Mutating a nanobody against a HicA toxin

The target is a bacterial addiction module toxin of the HicA family: MPKIPQIKPRDVEKVLLKEGFVDRTTKSSHVVFVHKDGRRTVVPVHNKPVSTGTLRAILRQAKISVEDFLEEV

The starting nanobody, numbered sequentially like the target, is: QVQLQESGGGLVQPGGSLRLSCAASGSIDDFDEMGWYRQDPGKGRELVALILSSGSTFYAGSVKGRFTISRDNAKNTVYLEMSSLKPEDTAVYYCNAGLVGADFEITDFWGQGTQVTVSS

Predicted complex (target, then binder):
Amino acid sequence: MPKIPQIKPRDVEKVLLKEGFVDRTTKSSHVVFVHKDGRRTVVPVHNKPVSTGTLRAILRQAKISVEDFLEEV
Amino acid sequence: QVQLQESGGGLVQPGGSLRLSCAASGSIDDFDEMGWYRQDPGKGRELVALILSSGSTFYAGSVKGRFTISRDNAKNTVYLEMSSLKPEDTAVYYCNAGLVGADFEITDFWGQGTQVTVSS
């Protein structure tokens, strides 16, 4: 069985960039990712793995399935 | 409960200009992001422009170079300056404010919308 990787904010950011999102910094604990088609999501600014719940929220708001995300990470 | 009120819509000829305003019932510094979306009947809302708490902006490709988003914290108001308007810009324009929770869920607040019509 392949080992499920620990997902860090940077891993999520890379996939969002591949999907055509662009990032915009804020003064808060997150970075906004936005796409020309109107999709937007946020990613935490830290080096720790994201929780499953946080990952699901990020991906749902970006309209990216978990399956597609894992194929691109 | 946050209230957003748009104004400044109307009928304008192609090539014309309009300025939309969005007045917030509270401080706009309380929101992580504010922006403008637009919608044709029977379709989803399309992002037009965002302004973030940092002052950073984003524009949809179809409006970049023609539209400018800005804010006035003293008036708790966000503006959309629209120039070189085209018939394709005809839509209901909605003001949006977004809050990002600790769970990184975005909560959106919307105004009622203001009609922009670009027609000969």

All structures and binding outcomes here are computed, and none has been checked by experiment.

Carrying F58V, the binder is predicted to attach less firmly than the starting design. F58 in CDR2 lies against target V22, V34 and K36, whereas valine reaches only V34. The shorter side chain probably leaves too much of this patch uncovered, and the start remains the working design.

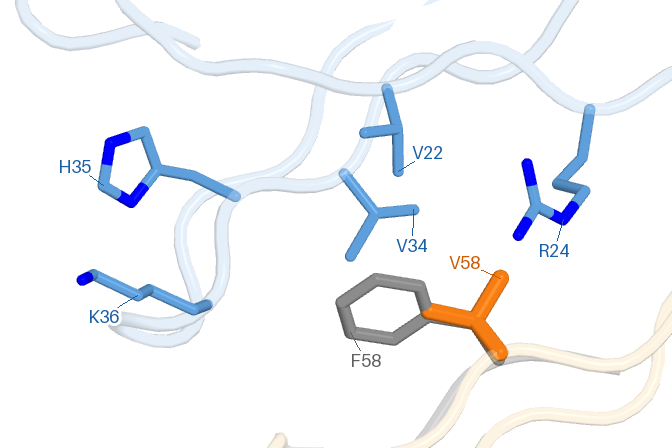
F58V near target V22, R24, V34 and K36, with the old side chain gray, the new one orange and target residues blue. Only one of the repeated predictions is pictured each time, with dashes for its possible hydrogen bonds; the text follows the consensus of the predictions, so the two can differ.

The L50I/S54D candidate is predicted to engage the target less strongly than the working design. In CDR2, I50 sits closer to target V34 and R40 than leucine does. D54, however, only grazes target T25, giving up serine's hydrogen bond to that backbone and its contact with T26. Other contacts shift too, so neither mutation can be blamed alone. Both are dropped.

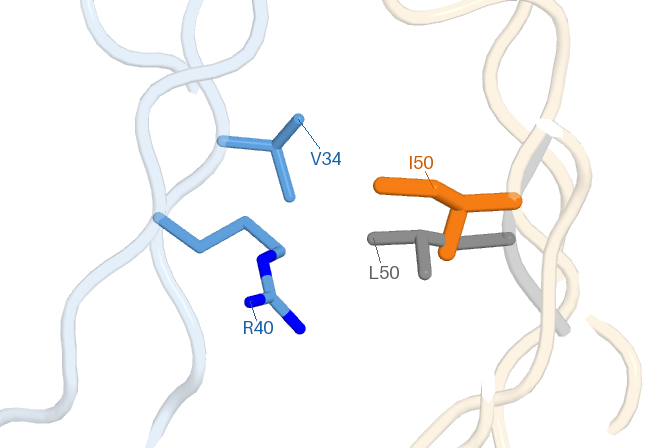
L50I beside target V34 and R40.

The computed verdict on F104P is greatly reduced binding. F104 in CDR3 nestles among target H30, V42, P44 and T54, and its backbone hydrogen-bonds to Q61. With proline, the binder cannot be placed reliably on the target. Proline lacks both the aromatic ring and the backbone NH, and it restricts the loop's shape, any of which could matter. F104 stays.

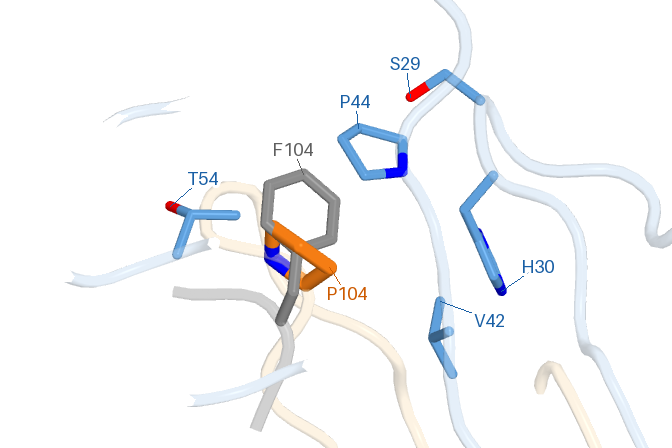
F104P with target H30, V42, P44 and T54.

With T57I/D103E, the binder is expected to hold on about as firmly as before. CDR2 position 57 bonds to target R24 through its own backbone, which isoleucine does as well as threonine. In CDR3, the longer E103 forms a hydrogen bond to target T54, which aspartate only brushes. That brings no clear gain, and the pair is set aside.

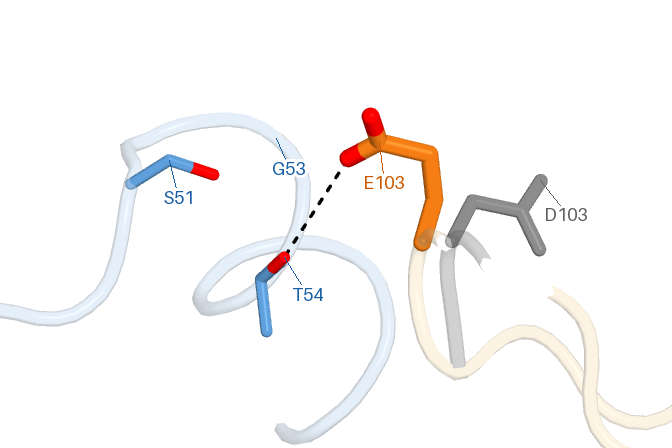
D103E near target S51, G53 and T54.

The S54W candidate binds less strongly than the working design in the prediction. Tryptophan trades serine's hydrogen bond to the target T25 backbone for one to the T26 backbone, and rests against T26 and K27. Binder D32 gains a salt bridge to K27 but leaves target H30. These contacts do not readily explain the decline, and serine is kept.

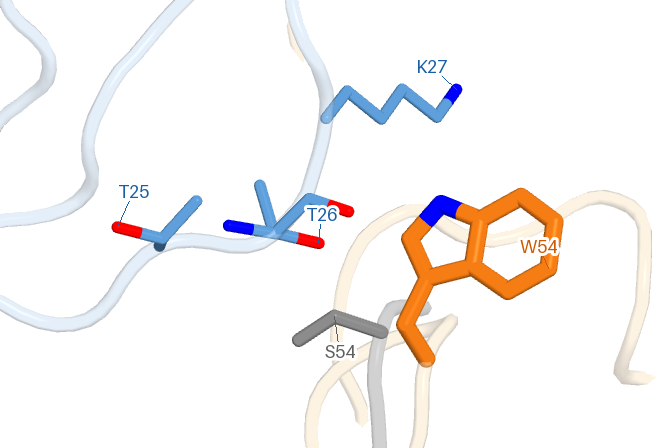
S54W alongside target T25, T26 and K27.

For F58H, the predicted result is reduced binding. Like valine, histidine keeps target V34 but loses V22 and K36. A smaller, more polar ring is apparently no substitute for phenylalanine across this patch, so F58 remains.

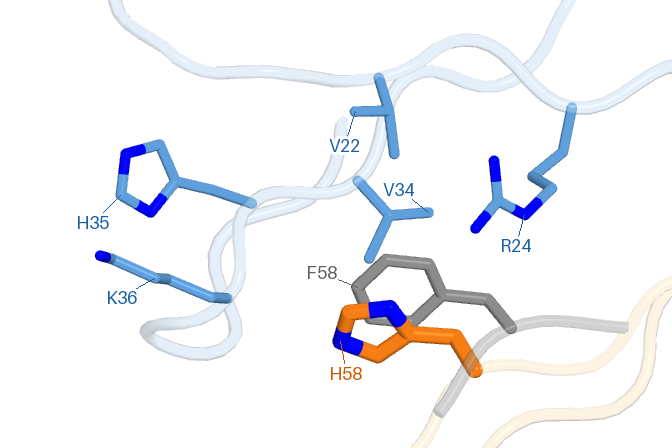
F58H with target V22, R24, V34 and K36.

Carrying F104I, the binder is predicted to attach far less firmly. Isoleucine still meets target V42, P44 and T54, but the H30 contact and the backbone hydrogen bond to Q61 are gone. Being hydrophobic is not enough here, and branching close to the backbone may disturb how the loop sits. The mutation is discarded.

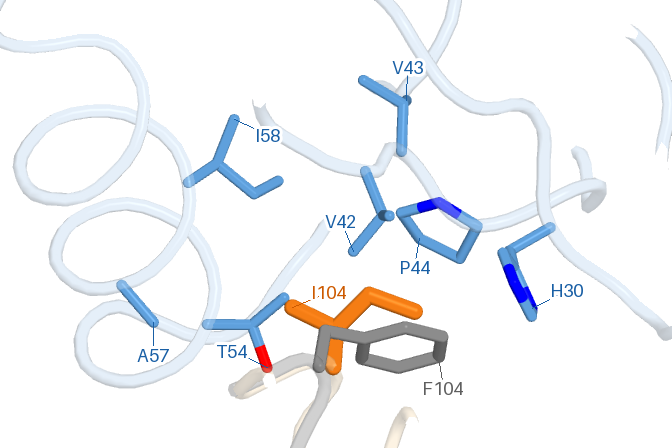
F104I among target H30, V42, P44 and T54.

The D103E candidate is modelled as engaging about as strongly as the working design. This time glutamate, like aspartate, only skims target T54 and A57. The hydrogen bond seen with T57I/D103E therefore looks unreliable, and the starting sequence stays in place.

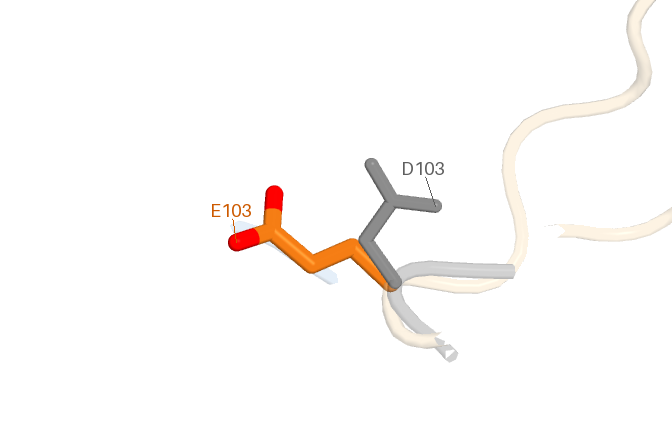
D103E in the binder's CDR3.

The computed verdict on E33F/V100I is improved binding. In CDR1, F33 gives up glutamate's salt bridge to target R40 but still lies against that arginine. In CDR3, I100 keeps valine's contacts with target H30 and V42 while adding a carbon. Binder Y37 and N96 gain hydrogen bonds to the target's G38 backbone and R40 respectively, while binder D32, F104 and E105 lose some packing. Fuller nonpolar coverage of the target's strands may be the benefit, though the credit cannot be divided. This becomes the working design.

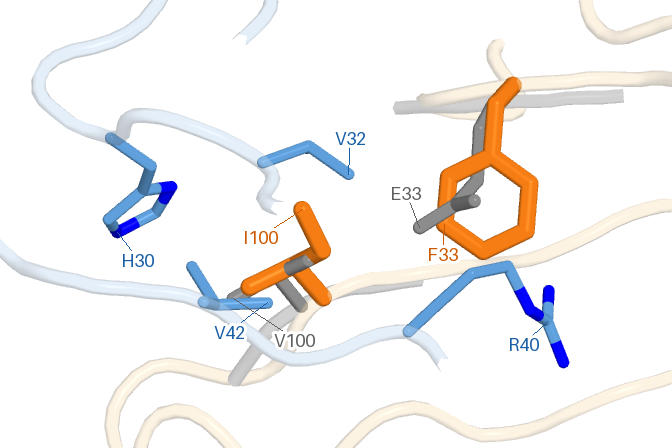
E33F and V100I with target H30, V32, R40 and V42.

With M34L added, the binder is expected to attach with about equal firmness. Neither side chain at this CDR1 position makes lasting contact with the target. Binder F33, F104 and E105 pick up target V32, V42 and A57 respectively, and binder Y37 loses its bond to G38, with no clear net effect. M34 is retained.

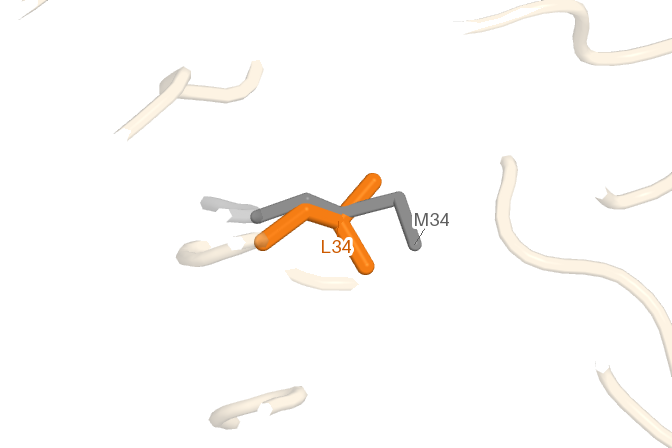
M34L in the binder's CDR1.

The F104L candidate is predicted to engage less strongly than the working design. Leucine preserves the target H30 and P44 contacts and the backbone bond to Q61, and it exchanges T54 for V42. Keeping H30 and Q61 may be why this setback is milder than with isoleucine. The broad, flat ring of phenylalanine still seems to fit best, and it stays.

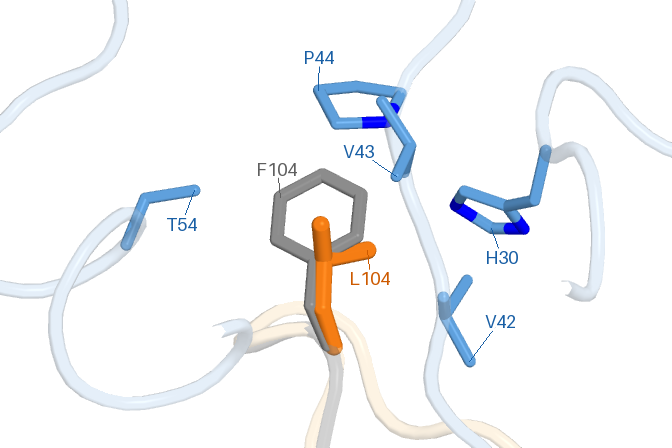
F104L beside target H30, V42, P44 and T54.

For S56D, the prediction is improved binding. S56 in CDR2 makes only glancing contact with target R24 and T25, while aspartate settles against R24. A negative charge beside that arginine is a plausible source of the gain. Binder F104 and E105 also regain target V42 and A57, although binder L52 loses target T26. S56D joins E33F/V100I in the working design.

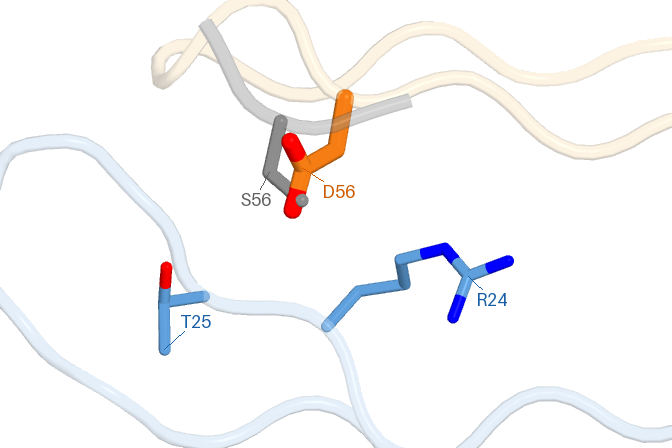
S56D next to target R24 and T25.

Carrying T57W, the binder is predicted to hold about as firmly as the working design. The backbone hydrogen bond to target R24 survives, and the large ring finds no partner, while binder F104 slips off target V42. As with isoleucine earlier, the side chain here seems to matter little. T57 is kept.

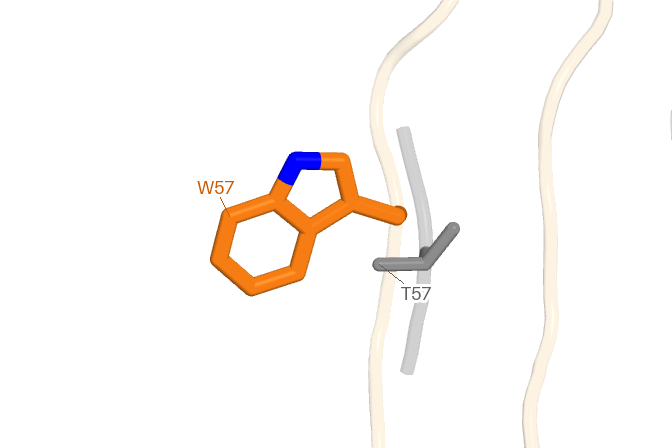
T57W in the binder's CDR2.

The S53G candidate is modelled as engaging less strongly than the working design. S53 in CDR2 touches target K27 and hydrogen-bonds to its backbone, whereas glycine has no stable contact. Removing the side chain probably leaves this target loop unsupported and may also loosen CDR2. The mutation is not kept.

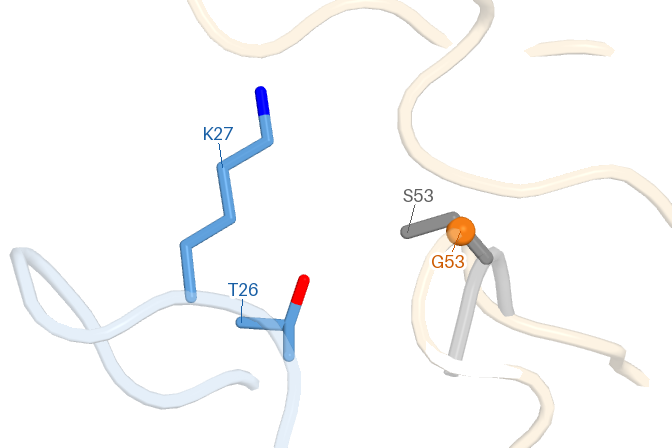
S53G near target T26 and K27.

The computed verdict on I106E is sharply reduced binding. I106 in CDR3 fits against target R40, V42 and Q61, with a backbone hydrogen bond to Q61. Glutamate yields no dependable model of the complex. Despite the nearby arginine, the site probably needs a nonpolar side chain, since burying a charge against valine is costly. I106 stays.

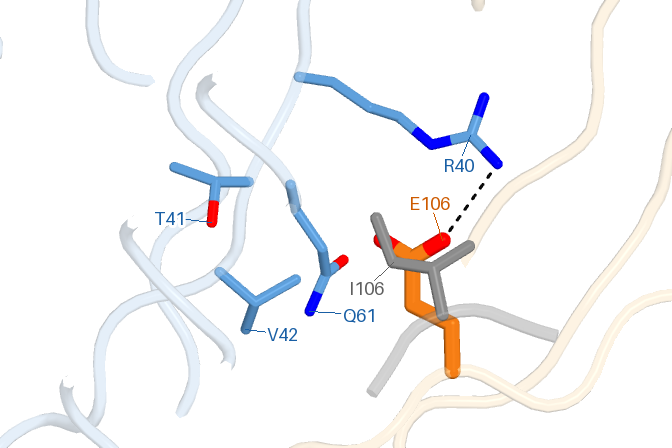
I106E with target R40, T41, V42 and Q61.

With S53I, the binder is expected to attach more firmly. Isoleucine gives up serine's contacts with target K27 and leans on T26. Binder D32 gains a salt bridge to K27, and binder F33 and F58 gain contact with target V32 and R24 respectively. In exchange, binder S54 lets go of target T25 and T26, and binder Y37 loses a hydrogen bond to R40. Glycine and isoleucine both forfeit serine's hydrogen bond, so their opposite outcomes suggest that having a side chain against this loop matters more than that bond. S53I enters the working design.

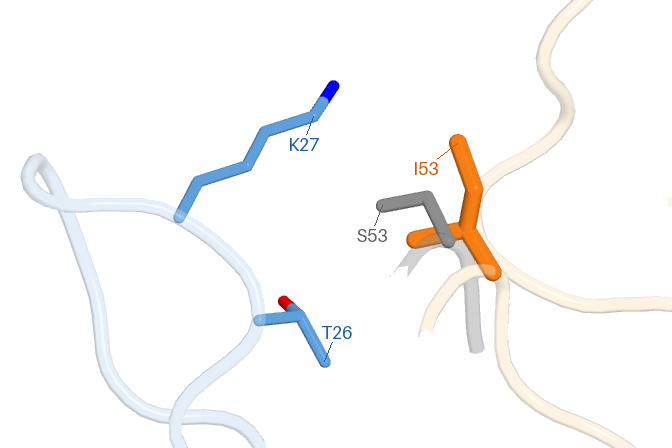
S53I beside target T26 and K27.

The D32R candidate is predicted to engage far less strongly than the working design. D32 in CDR1 forms a salt bridge with target K27, while arginine finds no lasting partner, and like charges probably repel. Binder F33 and F58 lose their new contacts, and the return of those made by binder S54 and Y37 does not compensate. D32 is retained.

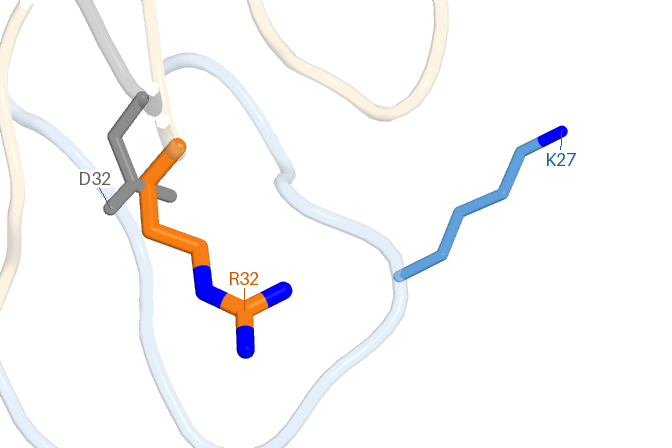
D32R near target K27.

The best design overall carries E33F/S53I/S56D/V100I. It is predicted to bind far better than the start, with a confidently modelled interface in which binder D56 also forms a salt bridge to target R24.

Its sequence is: QVQLQESGGGLVQPGGSLRLSCAASGSIDDFDFMGWYRQDPGKGRELVALILISGDTFYAGSVKGRFTISRDNAKNTVYLEMSSLKPEDTAVYYCNAGLIGADFEITDFWGQGTQVTVSS

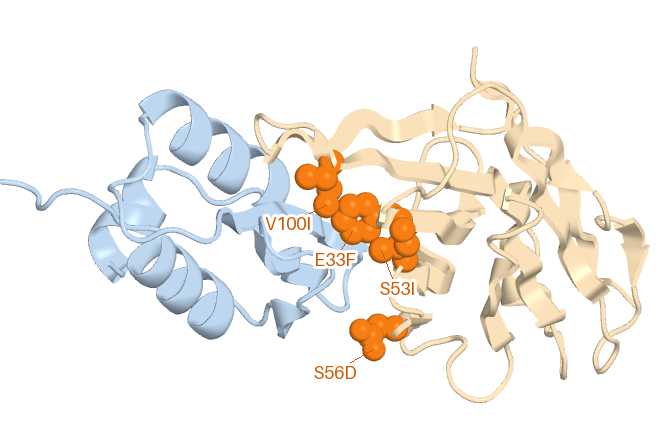
The final complex, with the target pale blue, the binder pale orange and side chains that differ from the start as orange spheres.

For this target, the predictions favor a nonpolar core laid across the strands. Binder F104 covers target H30, V42 and P44, binder I106 meets target R40, V42 and Q61, and both bond to Q61 through their backbones. Binder F58 supplies an aromatic ring against target R24 and V34, and I53 a hydrophobic side chain against target T26. Binder F33, against target V32 and R40, and I100, against target H30 and V42, are favored as a pair.

Around that core, the predictions favor acidic binder residues facing the target's basic ones: D32 with K27 and D56 with R24. Binder E105 and D108 pair likewise with target R60 and R40, though neither is mutated here. The changes tried at binder positions 34, 57 and 103 make little predicted difference. The predictions argue against replacing phenylalanine at binder 58 or 104 with smaller residues, and against glutamate at 106, arginine at 32, glycine at 53 and tryptophan at 54.